Mutating an antibody Fv against a YlxR family protein

A lysine on a helix of the target, a YlxR family protein from Mesomycoplasma, reaches both chains of the starting antibody Fv, meeting a glutamate and aromatic side chains. Around it lie other charged helical residues and a neighboring loop.

Target sequence: MKNNKSYSRKCIFTGEILEIDKLLRFTKNKSNIVIFDKDKNLQGRGSYLKNDFEIVTKALDKKSFNRSFKMNISKENYEELRKEVILFYGKN

Starting Fv: VH: QVQLVQSGAELKKPGASVKLSCKASGYTFTDYFISWVKQATGQGLEWIGEIFPDSGRTYYNEKFKGRATLTADKSTSTAYMELRSLRSEDSAVYFCARETDDNYFDIWGTGTTVTVSS VL: DIQMTQSPSSLSASVGDRVTITCKASDHINKKLAWYQQKPGQAPRLLISGASTLQTGVPSRFSGSGTGKDYTLTISSLQPEDFATYYCQQVLTSPYTFGGGTKVEIK

Folding the sequences together gives this model.
């Protein structure tokens, strides 16, 4: 759990290098399903998106995780991620 | 072959609206964003906005927000742009373009000339 | 909004000349830059993506370079068919802004 340390990562959609508190984290589990790591505490390699509702939803529409995780991620997985993002931003 | 075919020239009076079409063929319409770009005579290029046809989600240049409306019809593989409250400075060629996943405009439509005159 | 300043606005050159067109962004764009060619009466054509990646079917005399805010399109040996207007575009963040264009005329 990071909480006490600041570090930077690249947003896979915009290419910006941002402090971790300005980013959302996504990781891939052993079943090759991409998961929204809301609390930044899951194991595995992360892909990061700028914490901006428009940027995140556009990145999902453009299937940005296919390139960053080097696999063909299902439409159903992207739809689930979209639902979680909408809920995260309070659009429930 | 991948192509975007746009509707024919439009002549309008100030205050009117125009709805332009952009028909896609040769690729999966719902997989790519479509952008719209304005080019006034003798001027550069100006991005208007974009739509993702699968979801209907739109993103606009603030300059055009409120006057431009982007839509898409998945059943006909056609994107549309409606521009309202036309003024003389809206006289231009309007292009649609397909975006790559990295936001580059790799296929451009044929362009539609809109002329707004009294 | 990120402003794209393109220079020169026009130039005249002879067949065989080396032509250089520059594009400066008002903020760092991380090589998220495209170059387009537009001939009179036609739609723009994508030449280069990612600042330096040549598109399929584009002659190798075209090249792009740059990083940060400063980008360059080079035509190593100008040909008669290269008479056109050239535009840069940043695609880092919306609105996706274009440079003002460079009209290349053959002497």
């Amino acid at each position: 759990m990071k909480n006490n340390k600041s570090y930077s990562r690249k947003c896979i959609f915009t290419g910006e290098i941002l402090e971790i508190d300005k980013l959302l984290r996504f990781t891939k589990n052993k079943s090759n399903i991409v998961i929204f790591d809301k609390d930044k505490n899951l194991q595995g390699r992360g892909s990061y998106l700028k914490n901006d509702f428009e940027i995140v939803t556009k990145a999902l529409d453009k299937k940005s995780f296919n390139r960053s995780f080097k696999m063909n991620i299902s439409k159903e997985n992207y739809e689930e991620l979209r639902k979680e993002v909408i809920l995260f931003y309070g659009k429930n | 072959q991948v192509q975007l075919v746009q509707s024919g020239a439009e002549l309008k009076k100030p205050g009117a609206s125009v709805k332009l079409s952009c028909k896609a063929s040769g690729y999966t319409f719902t997989d790519y964003f479509i952008s719209w770009v304005k080019q006034a005579t003798g001027q550069g290029l100006e991005w208007i906005g974009e739509i993702f046809p699968d979801s209907g989600r739109t993103y606009y240049n603030e300059k055009f927000k409120g006057r431009a409306t982007l839509t898409a019809d998945k059943s006909t593989s056609t994107a549309y742009m409606e521009l309202r409250s036309l003024r003389s400075e809206d006289s231009a060629v309007y292009f649609c373009a397909r975006e790559t996943d990295d936001n580059y405009f790799d296929i451009w439509g044929t362009g539609t000339t809109v002329t707004v005159s009294s | 909004d990120i402003q794209m300043t393109q220079s020169p606005s026009s130039l005249s050159a002879s067949v065989g000349d080396r032509v250089t067109i520059t594009c400066k962004a008002s903020d760092h764009i991380n090589k998220k830059l495209a170059w387009y060619q537009q001939k009179p009466g036609q739609a723009p054509r994508l030449l280069i993506s990612g600042a330096s990646t040549l598109q399929t079917g584009v002659p190798s005399r075209f090249s792009g370079s740059g990083t940060g805010k400063d980008y360059t399109l080079t035509i190593s040996s100008l040909q008669p068919e290269d008479f056109a207007t050239y535009y840069c575009q940043q695609v880092l963040t919306s609105p996706y802004t274009f440079g003002g264009g460079t009209k290349v005329e053959i002497k």

That lysine is target Lys58. HC and LC mark the binder's heavy and light chains, each numbered sequentially rather than by an antibody scheme. All structures and binding changes here come from a computational model, and none was measured. Each mutant is made from the running best and compared with it.

Mutant 1. What does HC Arg57Lys, in CDR-H2, do to the starting design? Prediction: It greatly destabilizes the complex. The arginine forms a salt bridge with target Asp61, despite lying near target Arg82. The mutant cannot be placed reliably, but since lysine keeps the charge, arginine's reach or its broad hydrogen-bonding group probably matters.

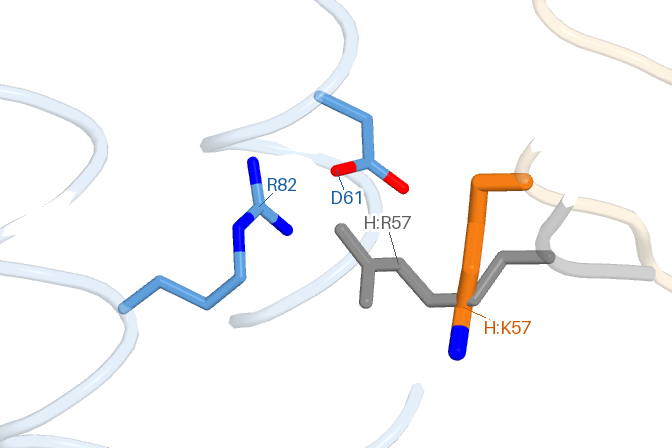
HC Arg57Lys near target Asp61 and Arg82, with the old side chain gray, the new one orange and target residues blue. In every panel, a dashed line is a polar contact in that particular model; only those that persist from model to model count as bonds in the text.

Mutant 2. How does HC Asp54Lys, in CDR-H2, fare? Prediction: It is a poorer predicted binder. The aspartate pairs with target Lys75. The new binding geometry is uncertain, though reversing the charge plausibly turns that attraction into repulsion.

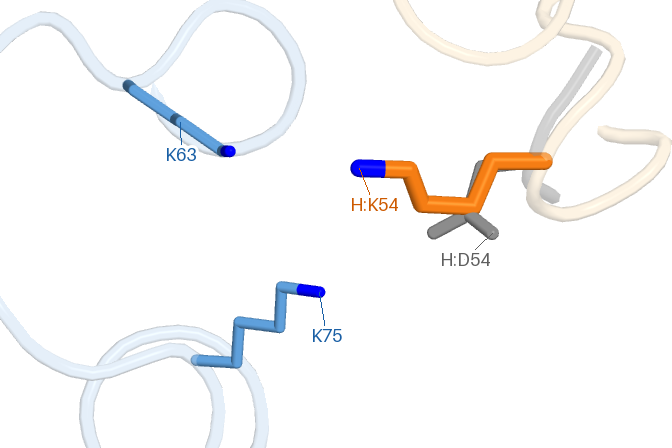
HC Asp54Lys with target Lys63 and Lys75.

Mutant 3. What follows from HC Asp101Gly, in CDR-H3? Prediction: Computed affinity is about the same, and the mutation is not kept. Aspartate and glycine both merely graze target Lys62, which suggests that this side chain contributes little, even beside an opposite charge.

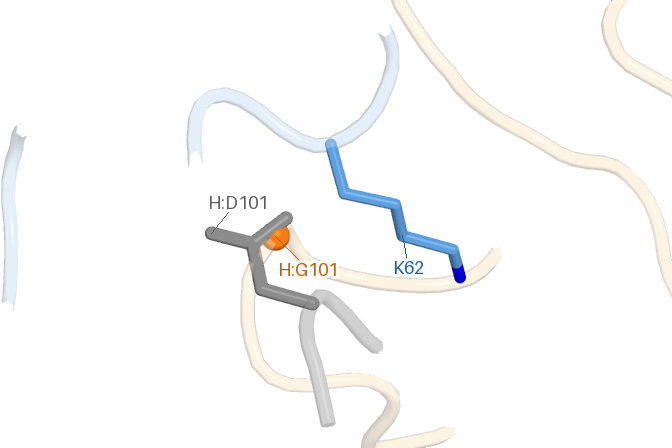
HC Asp101Gly beside target Lys62.

Mutant 4. How does the complex respond to LC Tyr96Arg, in CDR-L3? Prediction: Modelled affinity is far lower. The tyrosine hydrogen-bonds to target Lys58. No dependable structure emerges with arginine, which cannot accept that bond and would presumably bring positive charge up against the lysine.

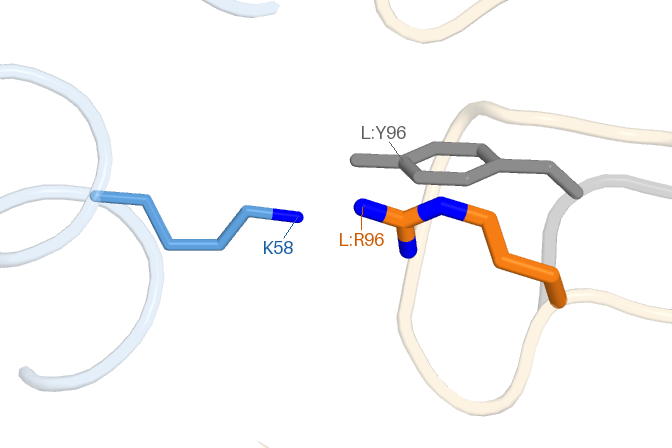
LC Tyr96Arg beside target Lys58.

Mutant 5. What happens when HC Ser55Tyr in CDR-H2 and HC Thr100Ser in CDR-H3 accompany LC Tyr96Arg? Prediction: The combination is a much poorer predicted binder. In the running best, HC Ser55 brushes target Asp61, HC Thr100 makes a backbone hydrogen bond to target Lys62, and LC Tyr96 bonds to target Lys58. The mutant's contacts are uncertain. LC Tyr96Arg was very damaging alone, so the other mutations cannot be judged.

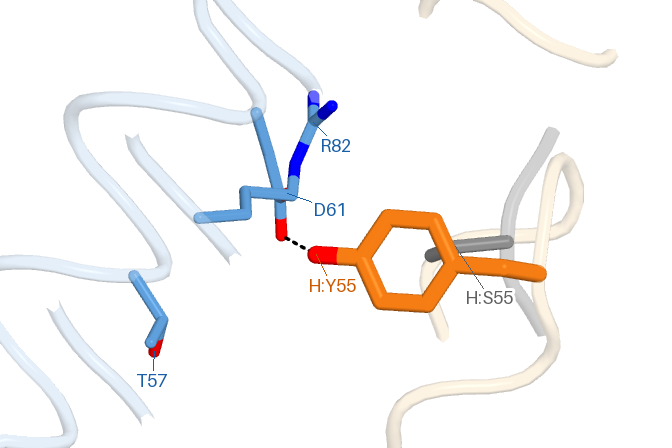
HC Ser55Tyr with target Thr57, Asp61 and Arg82.

Mutant 6. What does LC Tyr96Leu do? Prediction: It is expected to destabilize the complex. Leucine is uncharged and hydrophobic, with no group to replace tyrosine's hydrogen bond to target Lys58. That is a likely cause, although the mutant's placement is unresolved.

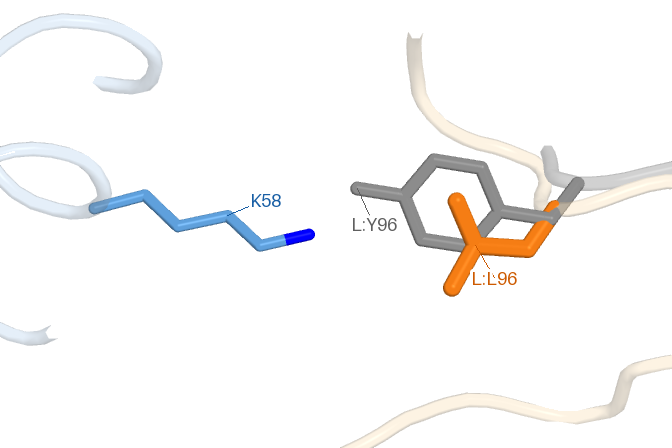
LC Tyr96Leu near target Lys58.

Mutant 7. And LC Tyr96Gln? Prediction: Computed affinity is lower, again without a trustworthy structure. Glutamine can accept a hydrogen bond, but it is shorter and more flexible than tyrosine. Taken together, the replacements suggest that target Lys58 suits a hydroxyl held in place by an aromatic ring, and tolerates a positive neighbor least.

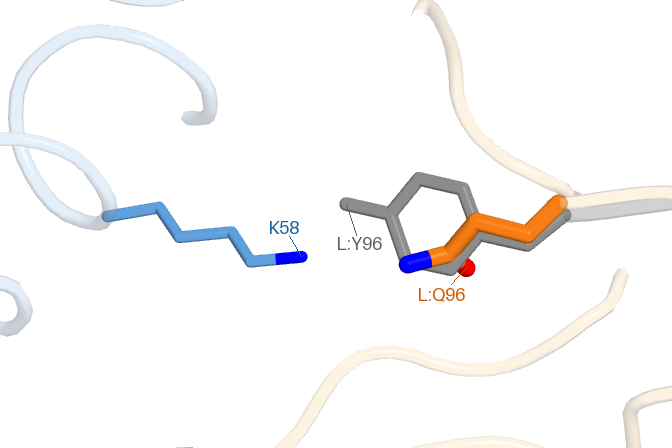
LC Tyr96Gln laid onto the earlier design's pose, with target Lys58.

Mutant 8. How do HC Tyr59Glu in CDR-H2 and HC Asn103Glu in CDR-H3 fare together? Prediction: They are expected to destabilize the complex severely. HC Tyr59 rests against target Glu54 and Lys58 and hydrogen-bonds to target Thr57, while HC Asn103 bonds to target Lys62. Neither glutamate can be located with confidence. Losing the ring and putting an acid near target Glu54 could outweigh any attraction to the lysines, but neither mutation is tested alone.

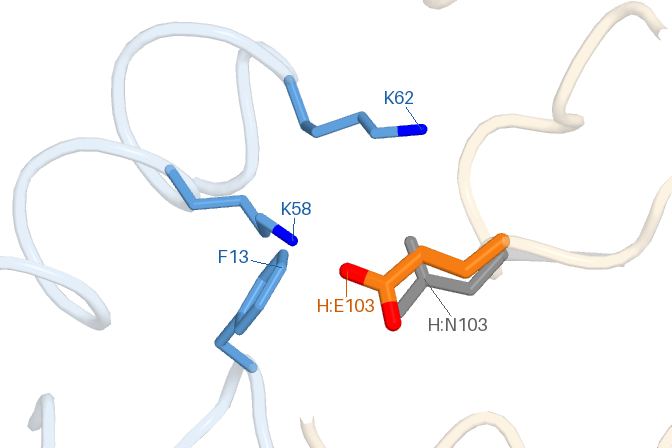
HC Asn103Glu with target Phe13, Lys58 and Lys62.

Mutant 9. What is the effect of HC Thr100Asp, in CDR-H3? Prediction: Modelled affinity is higher, and this mutant replaces the starting design as the running best. Both residues make a backbone hydrogen bond to target Lys62, and elsewhere HC Glu50 now lies near the like-charged target Glu54. These contacts do not explain the gain. Longer-range attraction to the target's basic residues is one possibility.

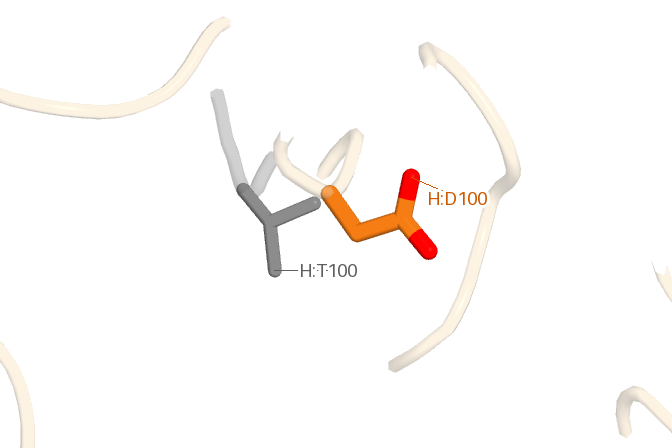
HC Thr100Asp, with no target residue close enough to be drawn.

Mutant 10. What does HC Phe33Arg, in CDR-H1, do to the running best? Prediction: The result is a far poorer predicted binder. The phenylalanine lies against target Lys58 and Lys62, whose long hydrocarbon stems can pack on a ring. Arginine would probably put positive charge between them, though its actual position is uncertain.

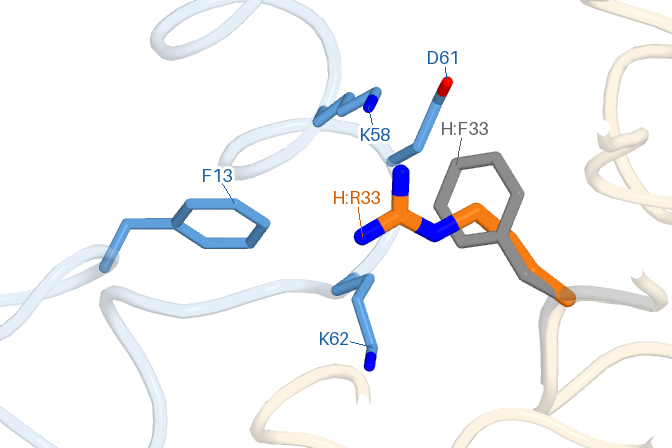
HC Phe33Arg laid onto the earlier design's pose, with target Phe13, Lys58, Asp61 and Lys62.

Mutant 11. What comes of pairing LC Asn30Ser in CDR-L1 with LC Ser94Thr in CDR-L3? Prediction: The pair is expected to stabilize the complex, and both are carried forward. LC Asn30 hydrogen-bonds to the backbone of target Gly15 and packs against target Glu16, whereas serine only skims that glutamate. LC Thr94 keeps its predecessor's hydrogen bond to target Glu54, and HC Ser55 gains one to target Asp61. Threonine's branched side chain might steady its loop, but this comparison cannot divide the credit.

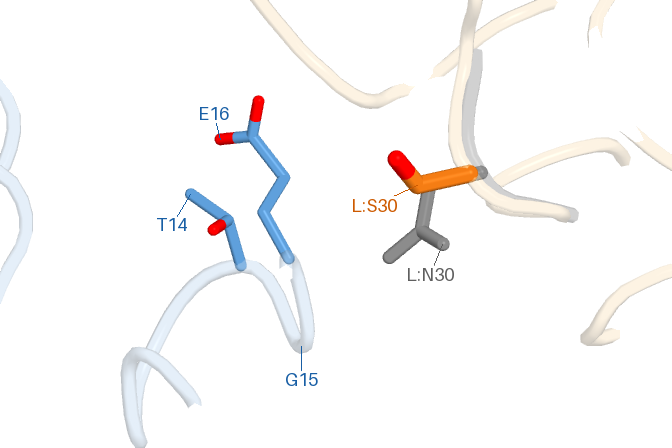
LC Asn30Ser beside target Thr14, Gly15 and Glu16.

Mutant 12. How do HC Phe52His and HC Ser55Lys in CDR-H2 fare with LC Leu92Ser in CDR-L3? Prediction: Computed affinity is much lower. Beforehand, HC Phe52 packs against target Asp61 and Lys62, HC Ser55 bonds to target Asp61, and LC Leu92 covers target Thr14 and Glu16. The mutant has no reliable arrangement. Reduced hydrophobic packing in both chains may contribute, but no single mutation can be blamed.

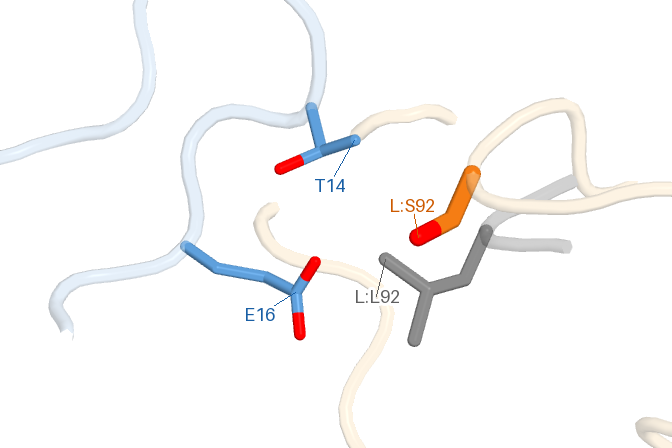
LC Leu92Ser with target Thr14 and Glu16.

Mutant 13. What does HC Phe33Tyr, in CDR-H1, do? Prediction: It gives a better predicted binder and becomes the running best. The ring's packing shifts from target Lys58 and Lys62 to target Asp61 and Lys62, with a new hydrogen bond to that aspartate. Elsewhere, salt bridges form from HC Asp31 to target Lys63 and from HC Glu99 to target Lys62. HC Ser55 loses its bond to target Asp61, while target Lys62 loses its packing with HC Phe52 and its backbone bond from HC Asp101. Unlike arginine, tyrosine adds a donor while keeping a neutral ring, which plausibly suits this mixed-charge patch.

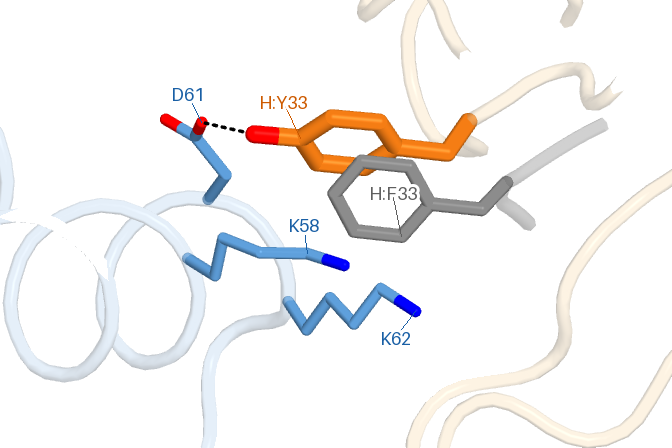
HC Phe33Tyr with target Lys58, Asp61 and Lys62.

Mutant 14. What follows from LC Ser30Asn, which restores the original CDR-L1 residue? Prediction: Modelled affinity is essentially unchanged, so serine stays. Serine only brushes target Thr14, Gly15 and Glu16, whereas asparagine bonds to the backbone of the first two and packs against the third. The new bonds may simply repay the cost of displacing water. This hints that LC Ser94Thr mattered more in mutant 11, although the background has since changed.

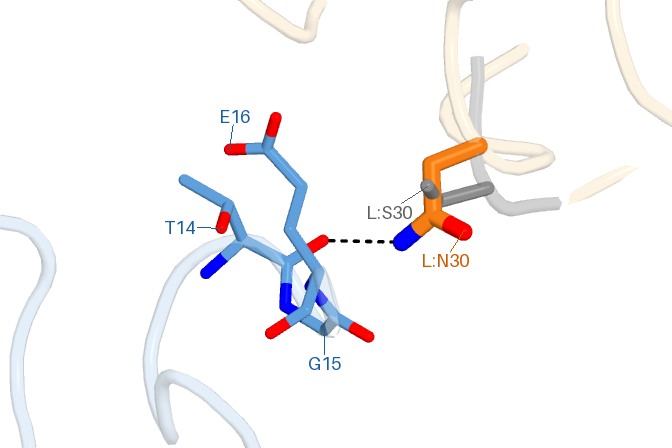
LC Ser30Asn beside target Thr14, Gly15 and Glu16.

Mutant 15. What happens when HC Asp101Gly and HC Asn103Thr in CDR-H3 join LC Lys32Arg in CDR-L1? Prediction: Together they are expected to stabilize the complex, and all are kept. LC Arg32 retains lysine's packing against target Thr14 and adds a hydrogen bond to the backbone of target Phe13. HC Asn103 packs against target Phe13 and bonds to target Lys62, but threonine scarcely reaches either. HC position 101 stays at the fringe of those same residues, and the bridge from HC Asp31 to target Lys63 disappears. Arginine's new bond may help, and HC Asp101Gly was neutral alone earlier, but the source of the gain is not isolated.

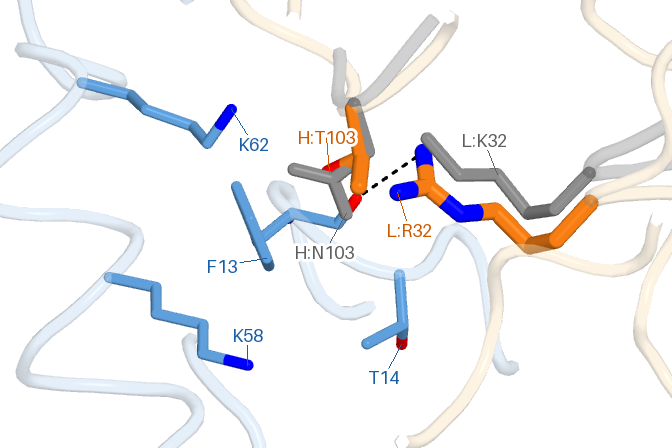
LC Lys32Arg and HC Asn103Thr with target Phe13, Thr14, Lys58 and Lys62.

Mutant 15 is the best design overall, with far higher predicted affinity than the start and a confidently modelled interface. It carries HC Phe33Tyr, Thr100Asp, Asp101Gly and Asn103Thr, together with LC Asn30Ser, Lys32Arg and Ser94Thr.

Final Fv: VH: QVQLVQSGAELKKPGASVKLSCKASGYTFTDYYISWVKQATGQGLEWIGEIFPDSGRTYYNEKFKGRATLTADKSTSTAYMELRSLRSEDSAVYFCAREDGDTYFDIWGTGTTVTVSS VL: DIQMTQSPSSLSASVGDRVTITCKASDHISKRLAWYQQKPGQAPRLLISGASTLQTGVPSRFSGSGTGKDYTLTISSLQPEDFATYYCQQVLTTPYTFGGGTKVEIK

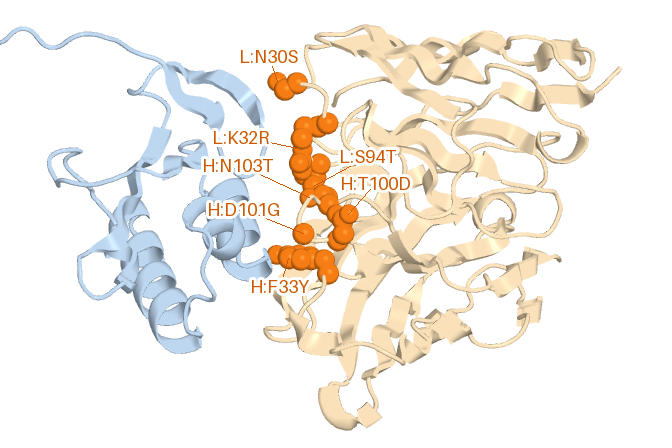
The whole final complex, with the target pale blue, the binder pale orange and side chains that differ from the start as orange spheres.

The predictions favor a binder that meets the target's charged helical face with aromatic rings and well-placed countercharges. Target Lys58 takes LC Tyr96 and HC Glu50, while target Asp61 takes arginine at HC 57 and tyrosine at HC 33. Aspartate is preferred to threonine at HC 100 and to lysine at HC 54. HC Glu99 and HC Asp102 pair with target Lys62 and Arg67, although, like HC Glu50, they are never varied. HC Phe52 and HC Tyr59 against the helix, and LC Leu92 and LC Arg32 against the loop around target Thr14, look worth keeping, as does LC Thr94, on the evidence of combined mutations only. LC 30 and HC 101 tolerate the alternatives tried.

The predictions disfavor new positive charges beside the target's lysines, lysine in place of HC Arg57, and leucine or glutamine in place of LC Tyr96. They also warn against assuming that any extra acid or hydrogen bond will help.